Side-chain recognition of a YCII-related protein by a minibinder

The target was a YCII-related domain-containing protein from Chitinophaga.

Target sequence: MQEFILLIWQDDTLLSDDQQQARSKQLSRWIRDLSQQQLFVTAHTFWDYGYTVTGEANRPLRNINPIRGNMQISGYMIVLAKSIQEATSLAKAYPGINFGAEVEVRELRRS

Starting binder sequence: SVRSATRELDDGFTLYINFYTGPDGSTVYVAAFDKDDNLFLFEFDADDVADEDDVVRRVARLLQ

Structure prediction before any mutation:
Amino acid sequence: MQEFILLIWQDDTLLSDDQQQARSKQLSRWIRDLSQQQLFVTAHTFWDYGYTVTGEANRPLRNINPIRGNMQISGYMIVLAKSIQEATSLAKAYPGINFGAEVEVRELRRS
Amino acid sequence: SVRSATRELDDGFTLYINFYTGPDGSTVYVAAFDKDDNLFLFEFDADDVADEDDVVRRVARLLQ
Repeated sequence: MQEFILLIWQDDTLLSDDQQQARSKQLSRWIRDLSQQQLFVTAHTFWDYGYTVTGEANRPLRNINPIRGNMQISGYMIVLAKSIQEATSLAKAYPGINFGAEVEVRELRRS
Repeated sequence: SVRSATRELDDGFTLYINFYTGPDGSTVYVAAFDKDDNLFLFEFDADDVADEDDVVRRVARLLQ
């Protein structure tokens, strides 16, 4: 089993309070299903702002502008899978997709 | 490496416990669900917990 990070990009500006509650409940159920299969490791949500640090010629800037229009990185999850194809299949079932989220799947390197 | 355990609390919480050992140290991750499927996440440095029962007691106190 390898470790994969699921980077969550989303735009919550279009969701009602009821839609956010529905997403949260569906997310908890999805995480429970993964936990029962011993495939869920952890998750964290981010505050809604941060900084981008680049080369020596640049200074850190507060970066709240998502690269994908109004999408911003909102958190991550770590899951276990046998391959990136399996991890991607788990991510396709992530409930936030039905609420406009996009999931970026990457394998964590052990070296 | 990973070792997993599932524990039930008297108040209806279910705890999914994962003990991870990595090159940079060992961490214990807990996903706790109440009877309504509300999720609570915890993590502990493995050096700060004595055993699985200690993890359960610490999580139970934090959920109060």

All structures and binding changes described here were predicted by computer, and none was measured.

Step 1. The binder bearing L41W was predicted to stick to the target about as well as the starting design, which remained the reference. On the binder's fourth strand, Leu41 had rested against target Phe40 and Ala43, whereas tryptophan lay against Phe40 and Thr42. Binder Asn18 gained a hydrogen bond to the backbone of target Val41, while binder Ala31 lost touch with Phe40. The larger side chain apparently traded contacts without net benefit.

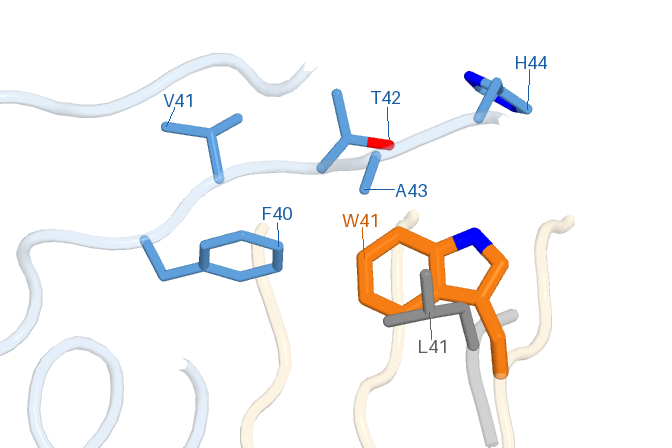
L41W beside target Phe40, Thr42 and Ala43, with the old side chain in gray, the new one in orange and target residues in blue. Throughout, dashed lines are the polar contacts of just the one model drawn; the discussion ignores those that don't recur across predictions.

Step 2. Our model suggested that T14E with Y29F enhanced recognition of the target, and this variant became the reference. On the second strand, Thr14 had hydrogen-bonded to Arg32 of a target helix, and glutamate made this a salt bridge. On the third strand, Phe29 kept the tyrosine's contacts with target Val41 and Thr42. Binder Asp34 gained a backbone hydrogen bond to Arg32, while binder Tyr16 lost its hydrogen bond to target Gln36. Charge pairing was a plausible source of the gain, but the edits were not separated.

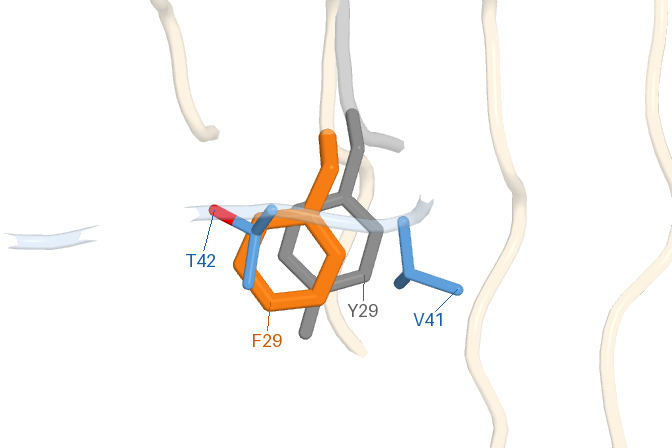
Y29F beside target Val41 and Thr42.

Step 3. Introducing P23S and F33D greatly lowered the binder's predicted affinity, and both were discarded. Pro23, in a loop, had only grazed target Ser111, whereas Phe33, on the third strand, had lain against target Ile31 and Arg32. The variant could not be placed reliably on the target. Replacing a broad nonpolar ring with a short, charged group seemed the likelier cause, although P23S could have contributed.

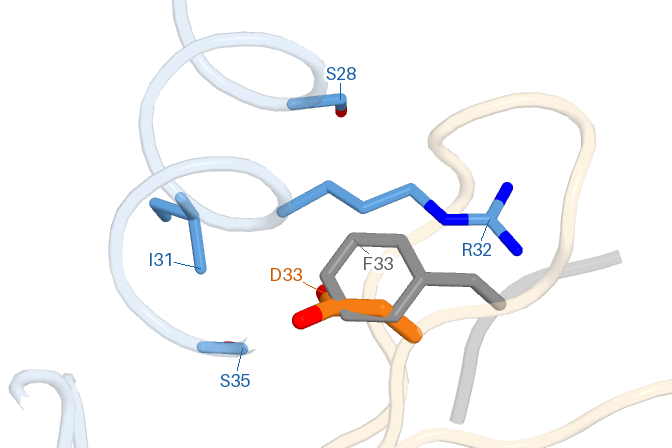
F33D near target Ile31 and Arg32, with the variant laid onto the earlier design's pose.

Step 4. With S1F and F29I, the binder was expected to stick far less well than the reference, which was retained. Ser1 had brushed target Glu3, and phenylalanine there found no stable partner. Ile29 still touched target Val41 and Thr42. Binder Tyr20 shifted from target Glu3 to Val41, giving up its hydrogen bond, and binder Val2 left target Leu80, although Tyr16 regained its bond to target Gln36. The losses suggested disturbance around the binder's N-terminus, for which either edit might have been responsible.

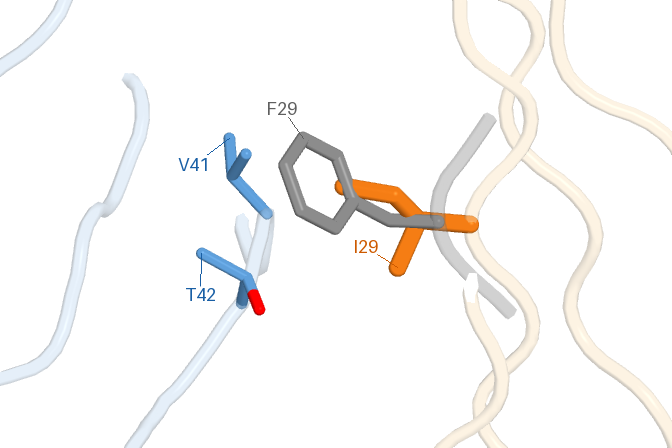
F29I beside target Val41 and Thr42.

Step 5. The model indicated that E14I with F33Y severely hindered recognition, so neither was kept. No dependable pose emerged. Isoleucine could not reproduce the salt bridge from Glu14 to target Arg32, and tyrosine added a hydroxyl to the ring that had covered target Ile31 and Arg32. Both edits altered partners of the same arginine, and their effects could not be told apart.

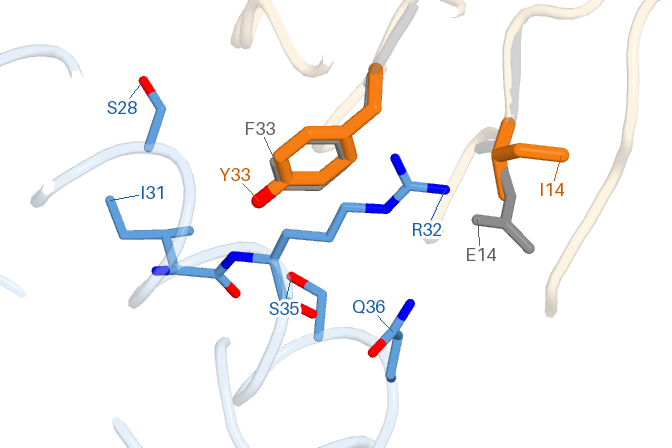
F33Y and E14I near target Ile31, Arg32 and Ser35.

Step 6. Introducing F33E alone sharply reduced predicted affinity, and the reference stood. The variant again lacked a trustworthy pose. Glutamate might in principle have paired with target Arg32, but it could not cover Ile31 or the arginine's hydrocarbon stem as phenylalanine had. This single edit showed the importance of position 33 and implied that it needed a nonpolar surface.

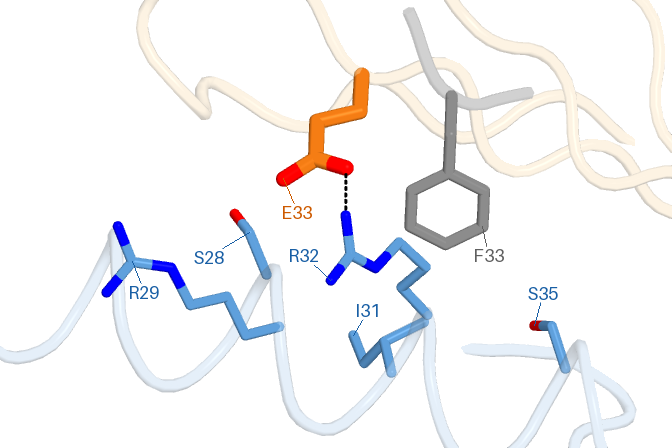
F33E near target Ile31 and Arg32.

Step 7. The binder bearing E14R and F29R was predicted to hold the target far more weakly than the reference and was set aside. Its placement was uncertain, so no new contacts could be assigned. One edit put a positive charge where Glu14 had paired with target Arg32, and the other put one where Phe29 had met target Val41 and Thr42. Charge repulsion and the cost of burying a charge were both reasonable explanations.

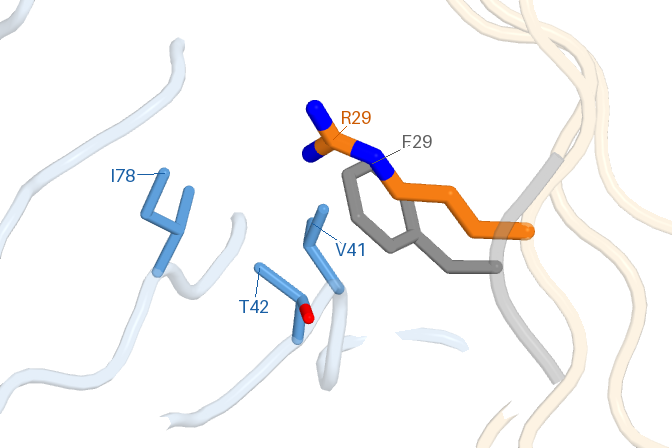
F29R near target Val41, Thr42 and Ile78.

Step 8. Our model suggested that F29V had little effect on recognition, and the reference kept Phe29. Valine touched target Thr42 but no longer reached target Val41. Binder Val2 and Tyr20 now packed against that residue, and binder Asn18 hydrogen-bonded to its backbone. The ring at position 29 was therefore dispensable, perhaps because its neighbours could compensate.

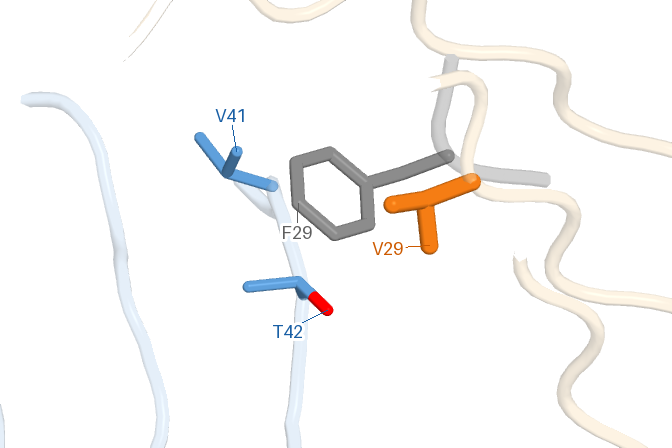
F29V beside target Val41 and Thr42.

Step 9. Introducing E14D and Y20F lowered predicted affinity, and the pair was dropped. Asp14 preserved the salt bridge to target Arg32 with a shorter side chain. Phe20, on the second strand, still leaned on target Glu3 but lacked the hydroxyl through which tyrosine had hydrogen-bonded to it. That missing bond was the visible loss, though poorer salt-bridge geometry might also have mattered.

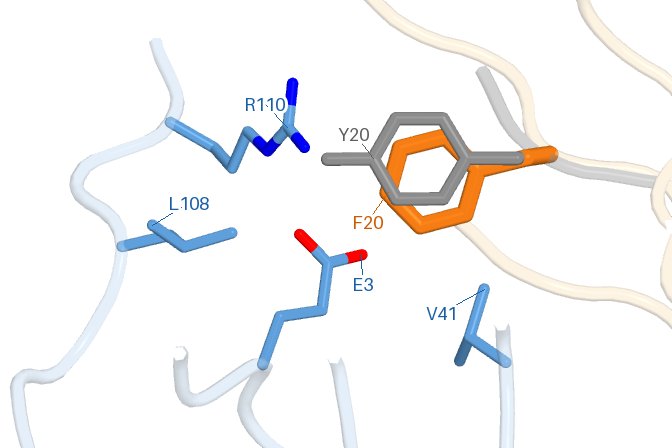
Y20F near target Glu3, Val41 and Leu108.

Step 10. With Y16F and F29Q, the binder was expected to stick much less well than the reference, which stayed in place. On the second strand, Phe16 lay against target Ser35 and Gln36, as tyrosine had. Gln29 touched and hydrogen-bonded to target Thr42 but gave up Val41. Binder Val2 also lost target Leu80, and binder Asp34 lost its backbone bond to target Arg32. The local changes pointed more to glutamine, without fully explaining so large a decline.

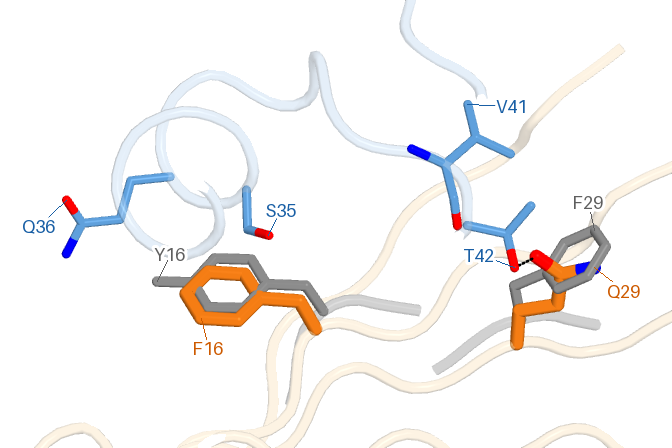
Y16F and F29Q with target Ser35, Gln36, Val41 and Thr42.

Step 11. The model indicated that L39Y with L41G, both on the fourth strand, strongly hindered recognition, and they were not carried forward. Leu39 had touched target Ile31; tyrosine also reached Ser28 and Phe40 and made a backbone hydrogen bond with Ser28. Gly41 abandoned the leucine's contacts with target Phe40 and Ala43. Binder Glu43 gained a hydrogen bond to target Thr42, but the links from binder Val2 to target Leu80 and binder Asp34 to target Arg32 disappeared. Lost packing and a more flexible strand may have outweighed the additions.

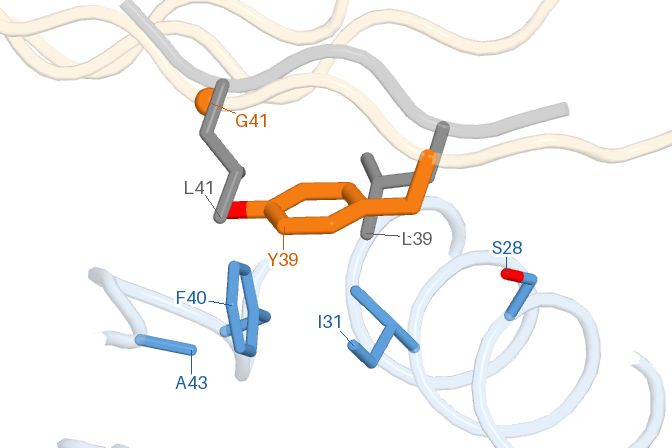
L39Y and L41G with target Ser28, Ile31, Phe40 and Ala43.

Step 12. Introducing N18S and F29N left predicted affinity roughly unchanged, so the reference was kept. On the second strand, Ser18 preserved the asparagine's hydrogen bond to the backbone of target Phe40 and also touched Val41. Asn29 let go of Val41 but contacted and hydrogen-bonded to Thr42. Binder Tyr20 also met Val41, while binder Asp34 lost its bond to target Arg32. A polar residue was thus tolerated at position 29, possibly because others covered Val41.

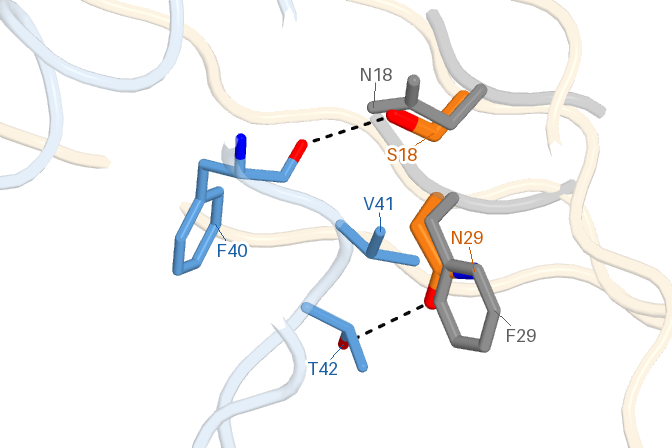
F29N and N18S beside target Phe40, Val41 and Thr42.

Step 13. The binder bearing D37H was predicted to stick far more poorly than the reference and was rejected. Asp37, on the fourth strand, had touched target Arg29 and formed a salt bridge with Arg32. Histidine merely rested against Arg32, and binder Asp34 lost its backbone bond to that residue. With no other edit present, the result argued for a negative charge facing these arginines.

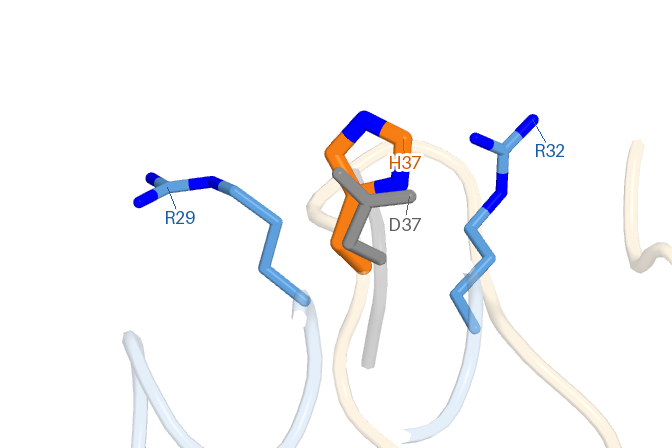
D37H beside target Arg29 and Arg32.

Step 14. Our model suggested that F29N with L41V greatly hindered recognition, and the reference was unchanged. This time Asn29 touched target Val41 and not Thr42. Binder Val41 only skimmed target Thr42 and Ala43, where leucine had packed against Phe40 and Ala43. Binder Glu43 lost a hydrogen bond to target His44, while binder Tyr16 recovered one to target Gln36. Because F29N had been tolerated in step 12, shortening residue 41 was the stronger suspect, although Ser18 was also absent here.

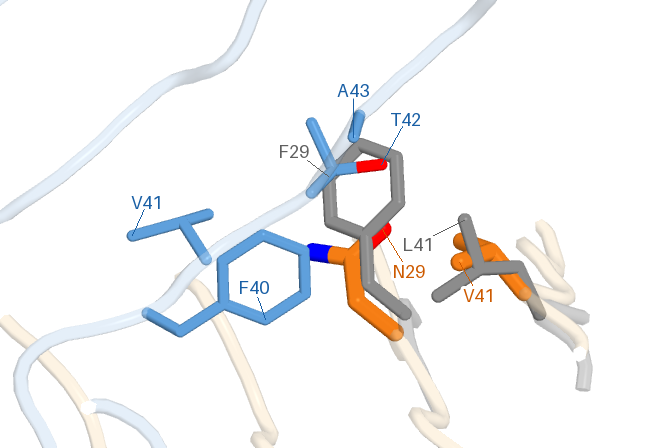
F29N and L41V with target Phe40, Val41, Thr42 and Ala43.

Step 15. Introducing Y16F and Y20R raised predicted affinity, and this variant became the reference. Phe16 maintained the packing against target Ser35 and Gln36, while Arg20 replaced the tyrosine's hydrogen bond to target Glu3 with a salt bridge. Binder Val2 moved from target Leu80 to Val41, binder Asn18 bonded to the Val41 backbone, and binder Leu39 reached target Ser28. Meanwhile, binder Phe29 lost target Val41 and binder Leu41 lost target Phe40. The new charge pair offered the clearest explanation, but Y20R was not tested alone.

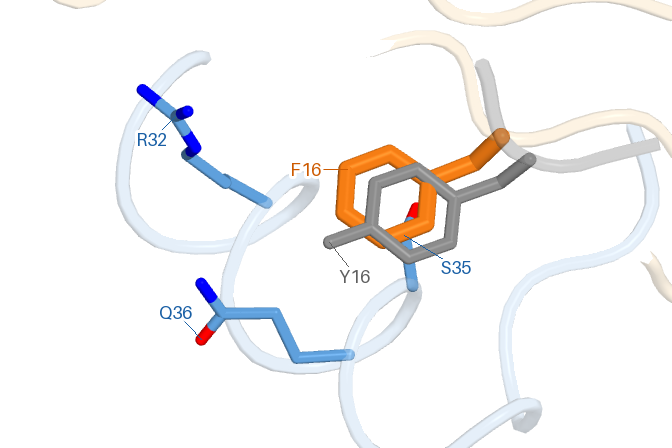
Y16F near target Arg32, Ser35 and Gln36.

Step 16. The binder bearing F19Y was predicted to stick better than the reference and replaced it. Neither phenylalanine nor tyrosine at this second-strand position made a lasting contact with the target. Elsewhere, binder Val2, Phe29 and Leu41 regained their packing against target Leu80, Val41 and Phe40, respectively. The benefit was presumably indirect, perhaps a small adjustment of the binder's sheet, but the contacts did not reveal how it arose.

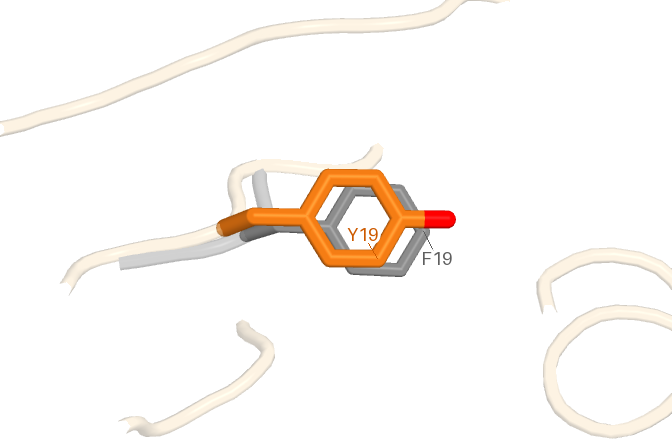
F19Y, with no target residue close enough to be drawn.

Step 17. The model indicated that V2H with L39N severely hindered recognition, and both were discarded. On the first strand, Val2 had fitted against target Glu3, Val41 and Leu80, and histidine lost Glu3. Asn39 touched target Ser28 instead of Ile31. Binder Ser4 left target Gln38, and binder Phe29 shifted from target Val41 to Phe40. Binder Asn18 and Arg20 now packed on Val41, though Asn18 lost its bond to that backbone. Both edits placed polar groups at largely nonpolar patches, so either could have been costly.

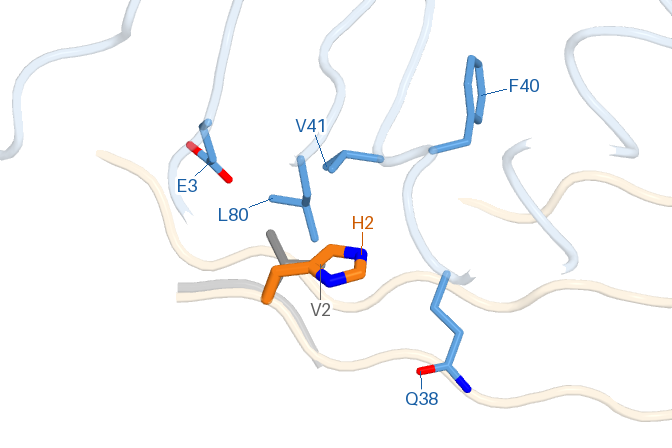
V2H near target Glu3, Val41 and Leu80.

Step 18. Introducing V2L lowered predicted affinity, and valine was retained. Leucine still met target Val41 and Leu80 but not Glu3. Although binder Phe33 gained target Ser28, binder Phe29 lost target Val41, binder Ala31 lost target Phe40, and binder Asp34 lost its bond to target Arg32. Since leucine is also hydrophobic, size or shape probably mattered, with the longer side chain unsettling the fit.

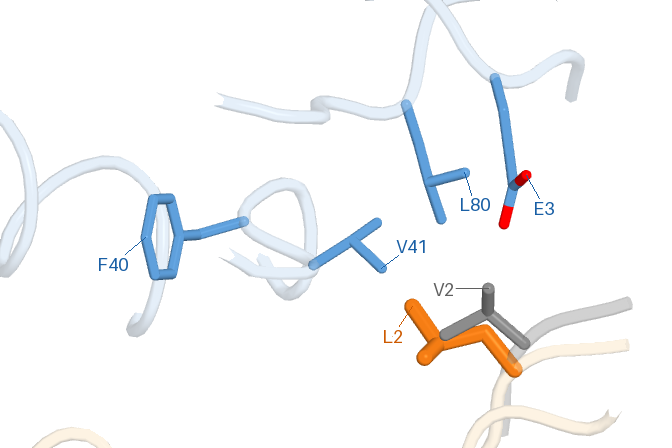
V2L near target Glu3, Val41 and Leu80.

Step 19. With F16N, the binder was expected to stick far less well than the reference, and the edit was not kept. Phenylalanine had spanned target Ser35 and Gln36, whereas asparagine reached only Ser35. New hydrogen bonds to target Lys25, a backbone bond from binder Asp36 and another from binder Asn38, did not compensate. As both tyrosine and phenylalanine had served here, this stretch of helix appeared to favor a broad ring.

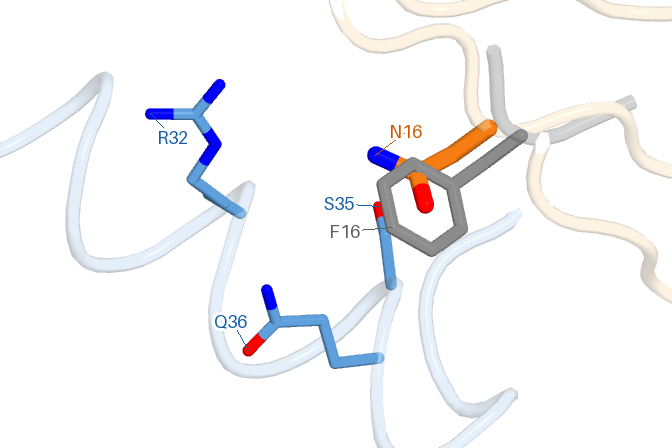
F16N near target Arg32, Ser35 and Gln36.

The best design overall came from step 16 and carried T14E, Y16F, F19Y, Y20R and Y29F. It had a confidently modelled interface and was predicted to bind far better than the starting design.

Final binder sequence: SVRSATRELDDGFELFINYRTGPDGSTVFVAAFDKDDNLFLFEFDADDVADEDDVVRRVARLLQ

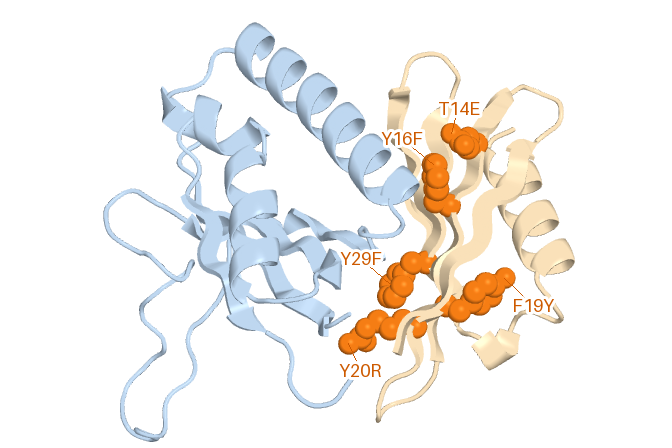
The whole final complex, with the target in pale blue, the binder in pale orange and side chains that differ from the start as orange spheres.

Along the target's helix, the predictions favored rings flanked by acidic side chains: binder Phe33 on Ile31 and Arg32, Phe16 on Ser35 and Gln36, Glu14 paired with Arg32, and Asp37 paired with Arg29 and Arg32. Single edits supported the roles of positions 16, 33 and 37, while the evidence for Glu14, and for Arg20 opposite target Glu3, came from paired edits.

Around target Phe40, Val41 and Leu80, the predictions favored well-fitted packing, with a compact valine at binder position 2, a side chain as large as leucine at 41, and a hydrogen-bond donor at 18 for the target's backbone. Leu39 supplied nonpolar cover for target Ile31. Position 29 was more permissive, accepting valine and, in one setting, asparagine, and Tyr19 helped without touching the target. The changes to avoid were a charge at 33, a small polar residue at 16, loss of the acid at 37, added bulk at 2 and, less certainly, a shortened side chain at 41.